# A helical minibinder on a mycobacterial anti-sigma factor antagonist

The starting design was a 70-residue helical minibinder that sat with its first and fourth helices against a largely nonpolar surface of an anti-sigma factor antagonist from Mycobacteriaceae. All structures and binding effects described here were predicted by computation, with no experimental measurement behind them.

The target sequence, possibly one domain of the protein, was: MVFGLQRKPDGGERAGRLRAVVEQRGSACLVHAQGAVDAANLGVWHGLVAGAAAGTTAPGPLIVDAGGLEFMGVGAFAVLLEESARCRARGITLHLVSSQPVVARVVAATGLERDLAFSPTVDEALAAAPLRADIDHHG

The starting binder sequence was: PRPFTPAERRELIREVRFAGRKRGLSPRELLALAEENEEALEVLFGGVSPATRRRFLEILQRLIDEEEAA

Modelled complex:
Amino acid sequence: MVFGLQRKPDGGERAGRLRAVVEQRGSACLVHAQGAVDAANLGVWHGLVAGAAAGTTAPGPLIVDAGGLEFMGVGAFAVLLEESARCRARGITLHLVSSQPVVARVVAATGLERDLAFSPTVDEALAAAPLRADIDHHG
Amino acid sequence: PRPFTPAERRELIREVRFAGRKRGLSPRELLALAEENEEALEVLFGGVSPATRRRFLEILQRLIDEEEAA
């Protein structure tokens, strides 16, 4: 495999294939993902997110817009958590964005919201950078 | 965290069931294999750190327990 160019697993077009469009807005990097992320393409997902992170200048954010994904497997979330930690060490907040209610509920139910920023829309993610305002309180 | 709703369980366990079915394993069998086998871990998590792996193995264990209790 040639580095920097990832080949698809086969030469055919398949429903649920992962595709992405990357755009820059100032220091923010937005990755708009389409299709699905499952075990068969998890390595492609990891490379996509890590590559976008490498191209992101602190303070970011790196916004992973998953609103176009019809499926996100457990490994897809694990990759995002891993890359979020790596981005944070560089002063970059990784935001997961999806308007799908099931995604929000999964993030909340798994306790990931403490370590993975989540917003229902790109605009909210942009307004919330860095990671997120402390909810609190100086209590 | 709170217990998963039936809808949340169905979404999350679908991937684990699919991966297990491709290998002739139940979700619980796949998870047990992943705890002792680097190849299975790569399939499930794509080579994430041990800390991330442990967190998600615990999440998967809770998911499977709740699904079997339902």
């Amino acid at each position: 495999m040639v580095f920097g160019l990832q080949r698809k697993p086969d030469g055919g077009e398949r429903a649920g294939r992962l595709r992405a469009v990357v755009e820059q807005r100032g220091s923010a990097c937005l990755v708009h993902a389409q299709g699905a992320v499952d075990a068969a393409n998890l390595g492609v997902w990891h490379g996509l997110v890590a590559g976008a992170a490498a191209g992101t200048t602190a303070p970011g954010p790196l916004i992973v817009d998953a609103g176009g994904l019809e499926f996100m497997g457990v490994g897809a979330f694990a990759v995002l958590l891993e890359e979020s930690a790596r981005c944070r060490a560089r002063g970059i907040t990784l935001h997961l964005v999806s308007s799908q209610p099931v995604v929000a509920r999964v993030v909340a139910a798994t306790g990931l919201e403490r370590d993975l920023a989540f917003s229902p829309t790109v605009d909210e993610a942009l307004a919330a950078a860095p990671l997120r305002a402390d909810i609190d309180h100086h209590g | 965290p709170r217990p998963f709703t039936p809808a949340e369980r169905r979404e999350l366990i679908r991937e684990v069931r699919f991966a297990g079915r491709k290998r002739g394993l139940s979700p619980r069998e796949l998870l047990a294999l992943a705890e002792e086998n680097e190849e299975a871990l790569e399939v499930l998590f794509g080579g994430v750190s041990p800390a991330t792996r442990r967190r998600f193995l615990e999440i998967l264990q809770r998911l499977i327990d709740e699904e079997e209790a339902a």

The target's Val74 lay at the center of the site, met by the binder's Leu12, Phe45, Phe56 and Leu60. On one side, the binder's first helix ran past the target's Phe71, Val102 and Val106. On the other, its fourth helix covered the target's Ala78, Leu81 and Thr110. Polar links lined the rim: the binder's Ser49 and Thr52 hydrogen-bonded to the target's Glu82, and its Arg55 formed a salt bridge with the target's Asp115.

Each mutant carried one edit and was compared with the running best, initially the starting design.

## The loop after the third helix

The first mutant had proline in place of Gly46, a binder loop residue that only grazed the target's Leu42. It ranked about level with the running best, and the edit was not kept. Proline rested against Leu42, and a few nonpolar contacts appeared elsewhere, but the binder's Arg55 and Arg62 lost their hydrogen bonds to the target backbone. The gains and losses may have cancelled.

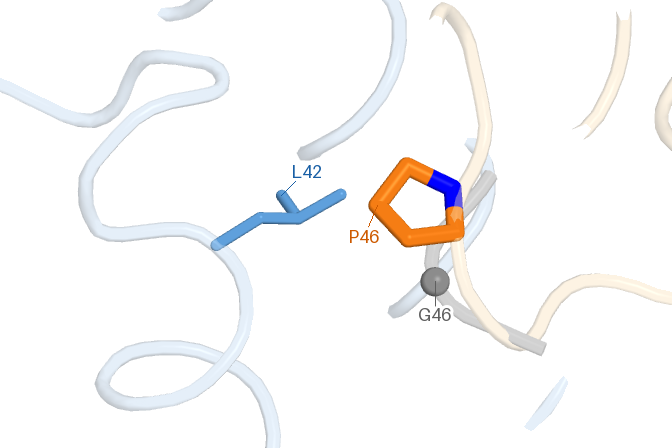
Proline in place of binder Gly46 near the target's Leu42, with the old side chain in gray, the new one in orange and target residues in blue, as in all close-ups. Here and below, any dashes link polar atoms that lie close in one sampled model; the text goes by what most predictions agree on, which may be fewer bonds.

## The nonpolar center and its borders

On the binder's fourth helix, arginine was put in place of Phe56, whose ring lay among the target's Val74, Phe77, Ala78, Leu81 and Leu112. The mutant scored far below the running best. It could not be placed reliably on the target, so its contacts were unknown. Burying a charge among these nonpolar residues would probably have cost hydration with little in return.

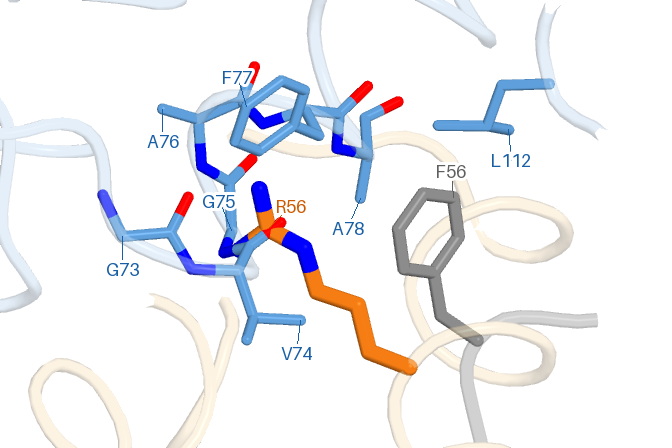
Arginine in place of binder Phe56, laid onto the earlier design's pose, with the target's Val74, Phe77, Ala78 and Leu112 among the residues drawn.

The next edit set glutamate in place of Leu12, which reached from the binder's first helix to the target's Val74 and Val106. This was computed to be strongly unfavorable, and no dependable pose emerged. Valine side chains cannot hydrogen-bond to a carboxylate, so the edit likely exchanged a good hydrophobic fit for an unpaired charge.

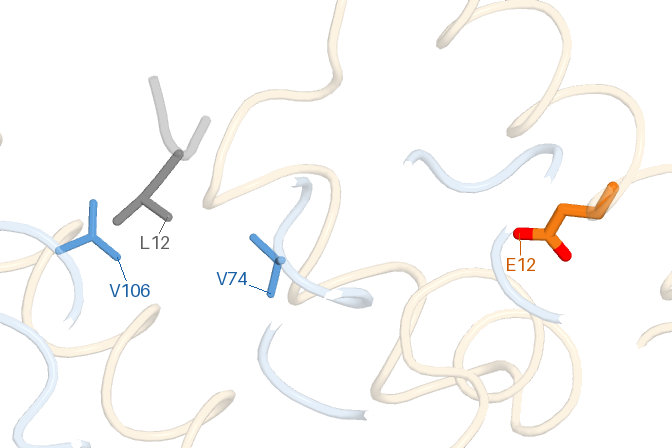
Glutamate in place of binder Leu12, laid onto the earlier design's pose beside the target's Val74 and Val106.

Farther along the binder's fourth helix, tyrosine went in place of Arg62, which had hydrogen-bonded to the backbone of the target's Ala109. The mutant ranked much lower, and its position on the target was uncertain. A rigid ring may have been poorly suited to an edge reached by a long, flexible donor. The hydrogen bond alone was an incomplete explanation, since the Pro46 mutant had lost it without falling in rank.

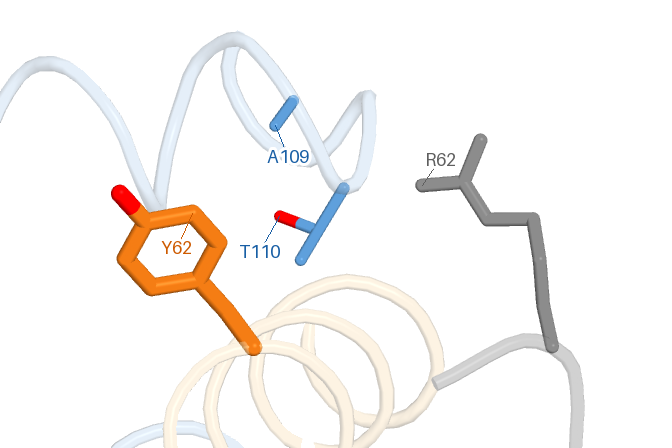
Tyrosine in place of binder Arg62, laid onto the earlier design's pose near the target's Ala109 and Thr110.

Another mutant carried leucine in place of the binder's Phe56, again replacing the ring that spanned the target's Val74, Phe77, Ala78, Leu81 and Leu112. The edit was expected to hurt greatly, and the complex could not be modelled with confidence. Nonpolar character was apparently not sufficient here. Leucine's short, forked shape may have fitted the hollow badly.

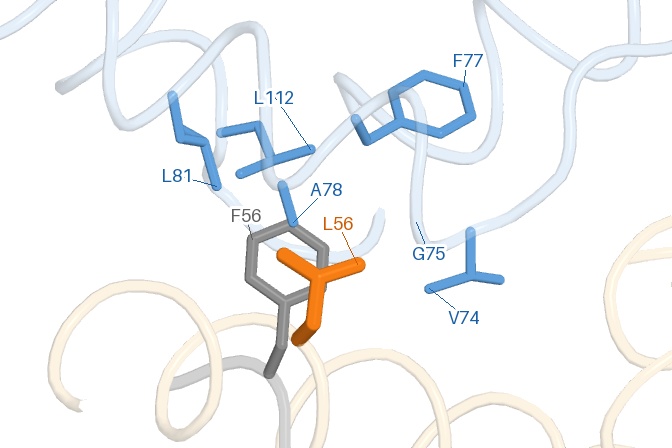
Leucine in place of binder Phe56, with the target's Val74, Phe77, Ala78, Leu81 and Leu112.

Histidine in place of the binder's Phe56 offered a different ring to the same nonpolar hollow. This mutant fell far below the running best and had no trustworthy pose. Histidine's ring nitrogens need hydrogen-bond partners, which the surrounding side chains probably could not supply.

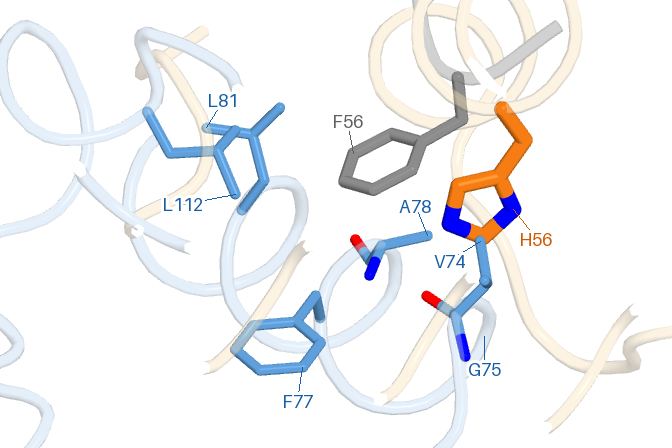
Histidine in place of binder Phe56, laid onto the earlier design's pose among the target's Val74, Phe77, Ala78, Leu81 and Leu112.

In the loop before the binder's fourth helix, tryptophan was tried in place of Val48, which touched the target's Ala78, Val79 and Glu82. The modelled interaction became much weaker, with no well-defined placement. The large indole may have been too bulky for a spot so close to the target's helix. The starting design remained the running best.

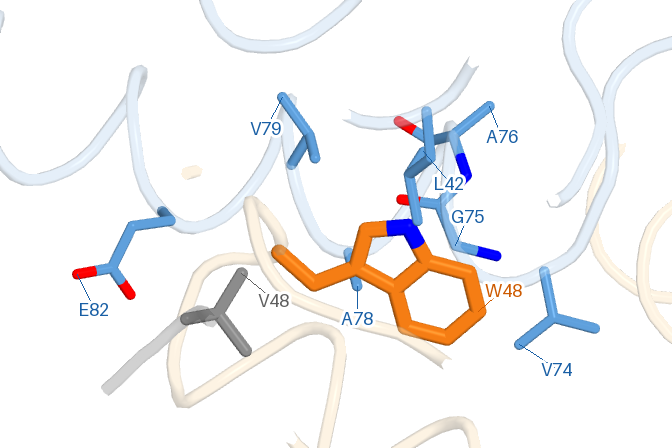
Tryptophan in place of binder Val48, laid onto the earlier design's pose, with the target's Ala78, Val79 and Glu82 among the residues drawn.

## The faces of the first and third helices

Isoleucine was introduced in place of Glu11, which leaned from the binder's first helix onto the target's Val102. The mutant scored far above the starting design and became the running best, so Ile11 was carried forward. Isoleucine lay against the same Val102, and the only new feature elsewhere was that the binder's Glu15 came near the like-charged Asp38 of the target. The benefit therefore probably came from the nature of the contact, with hydrocarbon now covering a nonpolar patch where a charged side chain had been.

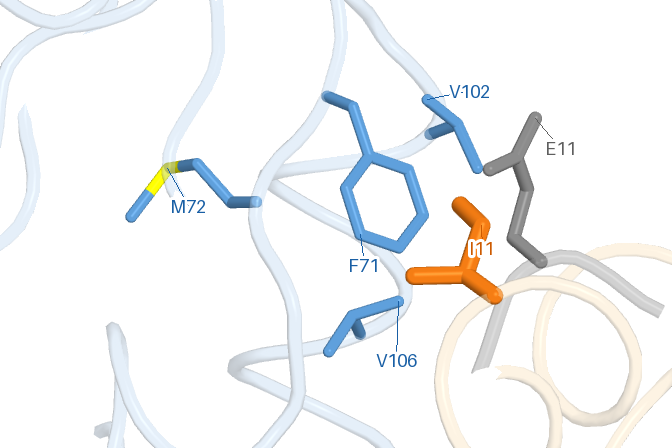
Isoleucine in place of binder Glu11, with the target's Phe71, Met72, Val102 and Val106.

On the binder's third helix, isoleucine was put in place of Phe45, which in the running best touched the target's Val74 and Ala78. The edit was computed to be highly unfavorable, and the binder's placement became unreliable. Isoleucine is shorter and branches next to the backbone, so it may have failed to cover the surface that the flat ring reached.

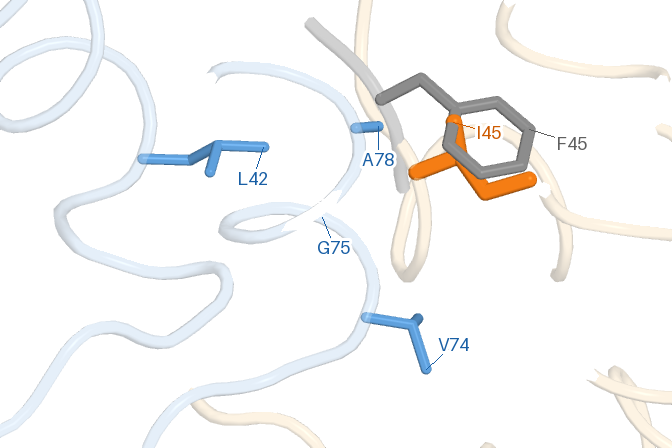
Isoleucine in place of binder Phe45, with the target's Leu42, Val74, Gly75 and Ala78.

## The amino terminus and the periphery

Near the binder's amino terminus, aspartate went in place of Arg2. In the running best, this arginine hydrogen-bonded to the backbone of the target's Arg105 and lay against its Ala109. The mutant ranked lower. Aspartate only brushed those residues, and although the binder's Glu8 gained a salt bridge to Arg105, its Ile11 lost contact with the target's Val102. A short acid could not donate arginine's hydrogen bond, and the rearranged contacts apparently did not compensate.

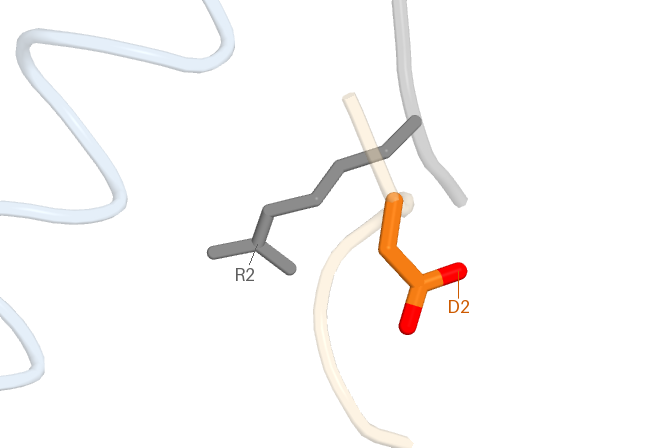
Aspartate in place of binder Arg2, with the old binder laid onto the new pose and no target residue close enough to be drawn.

Threonine was then tested in place of Lys22, a residue of the binder's first helix with no consistent target contact. The modelled interaction grew weaker. Threonine made no lasting contact either, while the binder's Glu15 shifted from the target's Phe71 and Asp38 toward Gly73. These changes did not clearly explain the result, though threonine's lower preference for helices may have contributed.

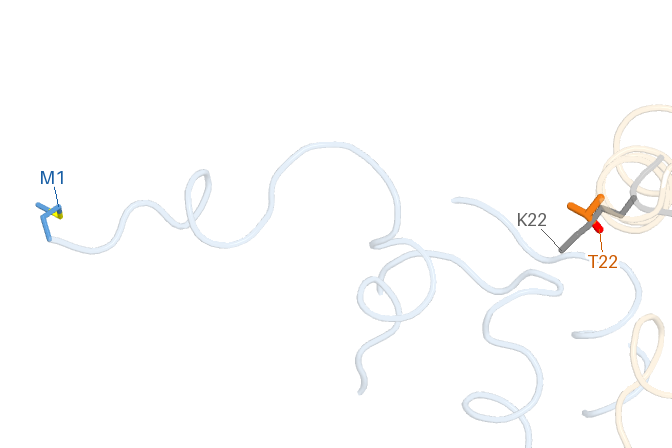
Threonine in place of binder Lys22, with the target's Met1.

Lysine in place of the binder's Arg2 kept the positive charge of the residue that had met the target's Arg105 backbone and Ala109. This mutant scored below the running best. Lysine held no stable contact with the target. Together with the aspartate result, this suggested that the position depended on the reach and hydrogen-bonding geometry of arginine's guanidinium group, beyond charge alone.

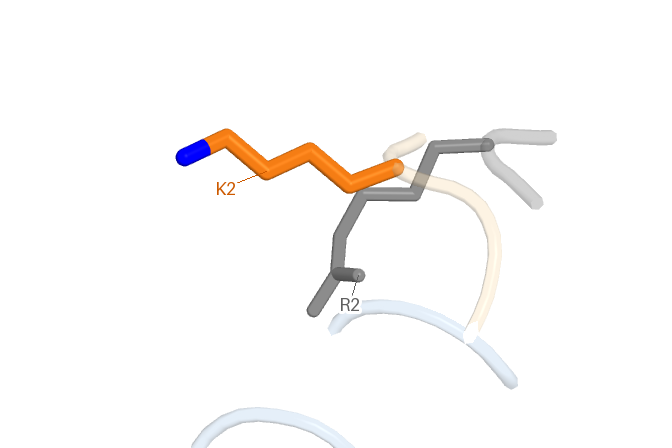
Lysine in place of binder Arg2, with the old binder laid onto the new pose and no target residue near enough to be shown.

The next mutant had lysine in place of Leu44, on the binder's third helix, where leucine made only glancing contact with the target's Leu42 and Gly75. The edit was expected to hurt severely, and no credible pose was found. Such light contacts did not account for so large an effect. Leucine may have helped to hold the binder's own helices together and position the neighboring Phe45.

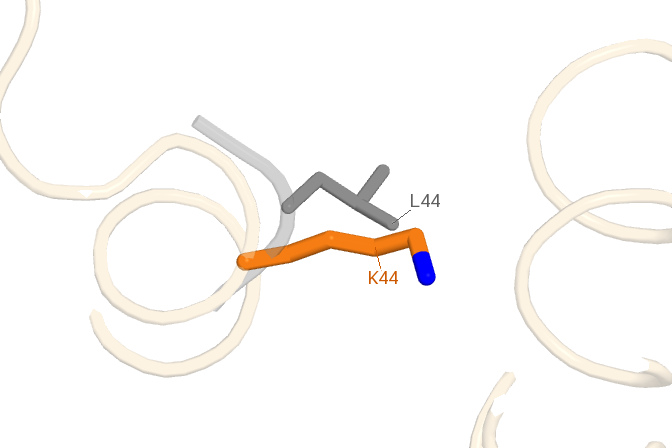
Lysine in place of binder Leu44, with no target residue close enough to be drawn.

Early in the binder's first helix, tyrosine was set in place of Ala7, which just reached the target's Val102. The mutant ranked lower than the running best. The ring did settle against Val102, and the binder's Glu15 gained a hydrogen bond to the backbone of the target's Val74, but its Glu8 lost contact with the target's Val106. The added bulk may have nudged the helix, although the contacts gave no clear reason for the decline.

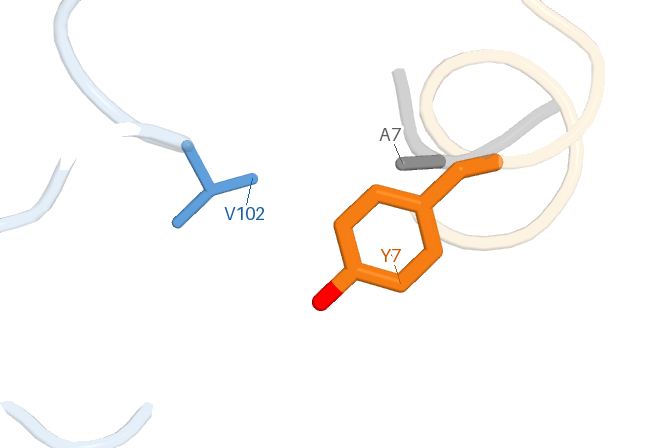
Tyrosine in place of binder Ala7, beside the target's Val102.

## Along the target helix from Val74 to Glu82

Alanine was put in place of Val48, the binder loop residue that in the running best touched the target's Val79 and Glu82. The edit was computed to be unfavorable. Alanine kept the contact with Glu82 but no longer reached Val79. Taken with the tryptophan mutant, this pointed to a size preference: valine seemed large enough to reach the nonpolar surface without crowding it.

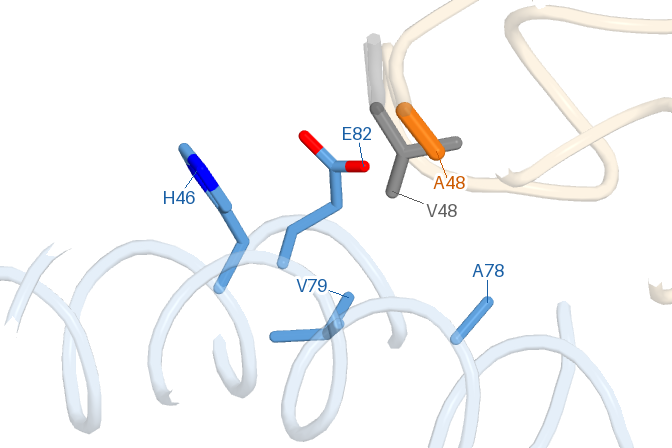
Alanine in place of binder Val48, with the target's His46, Ala78, Val79 and Glu82.

Methionine was tried in place of the binder's Phe56, whose ring still lay among the target's Val74, Phe77, Ala78, Leu81 and Leu112. The modelled interaction got stronger, and this mutant, carrying Ile11 and Met56, became the running best. Methionine itself rested only on Ala78, but the binder's Thr52 now reached the target's Leu81, and its Ile59 reached Leu112. An unbranched, flexible, nonpolar chain may have let the fourth helix settle more closely, without the polarity of arginine and histidine or the fork of leucine. Those edits had been made before Ile11 was present, however, so the comparison was imperfect.

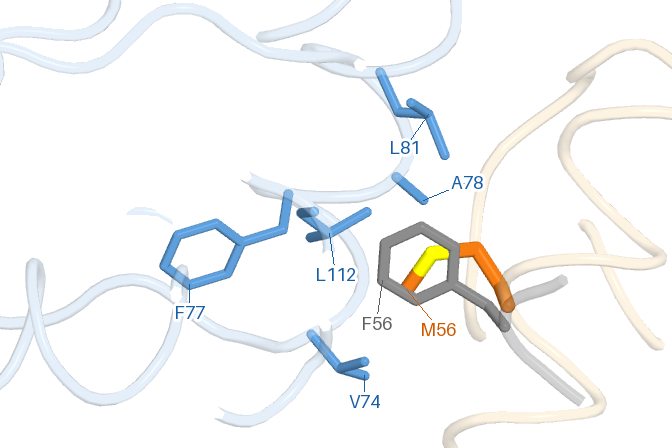
Methionine in place of binder Phe56, with the target's Val74, Phe77, Ala78, Leu81 and Leu112.

On the binder's first helix, aspartate went in place of Glu15, which touched the target's Asp38 and Ala39 and hydrogen-bonded to the Ala39 backbone. The mutant scored above the running best, and the edit was kept. Aspartate lay against the target's Gly73 and hydrogen-bonded to the backbone of Val74 and Gly75. The binder's Leu12 gained a backbone-to-backbone hydrogen bond with Val74, and its Met56 now touched Val74 and Phe77. The first turn of a helix has unpaired amide groups that attract a carboxylate, so the shorter acid probably capped the target's helix while also moving its charge away from Asp38.

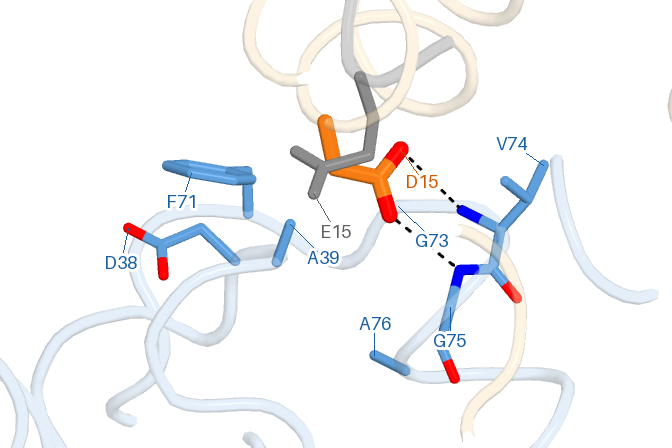
Aspartate in place of binder Glu15, with the target's Asp38, Ala39, Gly73, Val74 and Gly75 among the residues drawn.

## The interface as a whole

The best design overall combined isoleucine in place of Glu11, aspartate in place of Glu15 and methionine in place of Phe56. It ranked far higher than the starting design, and its interface was predicted with confidence.

Its sequence was: PRPFTPAERRILIRDVRFAGRKRGLSPRELLALAEENEEALEVLFGGVSPATRRRMLEILQRLIDEEEAA

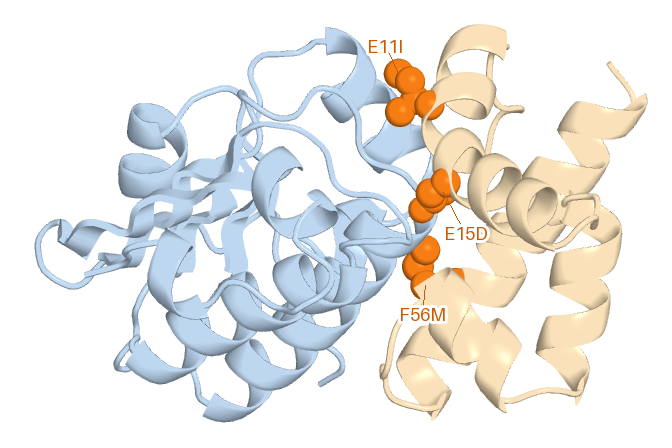
The whole final complex, with the target in pale blue, the binder in pale orange and the side chains that differ from the start as orange spheres.

The predictions favored a binder that covered the target's nonpolar surface with side chains of matching shape. Around the target's Val74, Phe77 and Ala78, that meant leucine at binder position 12, phenylalanine at 45 and flexible methionine at 56, where phenylalanine was also tolerated. Isoleucine at binder position 11 suited the target's Phe71 and Val102, and medium-sized valine at 48 suited the edge near the target's Glu82.

Among polar groups, the predictions favored a short acid at binder position 15, facing the backbone of the target's Val74 and Gly75, and arginine over the alternatives tried at 2 and 62. The links from the binder's Ser49 and Thr52 to the target's Glu82, and from its Arg55 to the target's Asp115, were present in the final design but were never tested by an edit.

The choices to avoid, according to the predictions, were charged or polar side chains in the nonpolar center, branched replacements for the rings at binder positions 45 and 56, and large rings at 7 and 48. The predictions also favored leaving the binder's Lys22 and Leu44 in place, even though they made little or no contact with the target.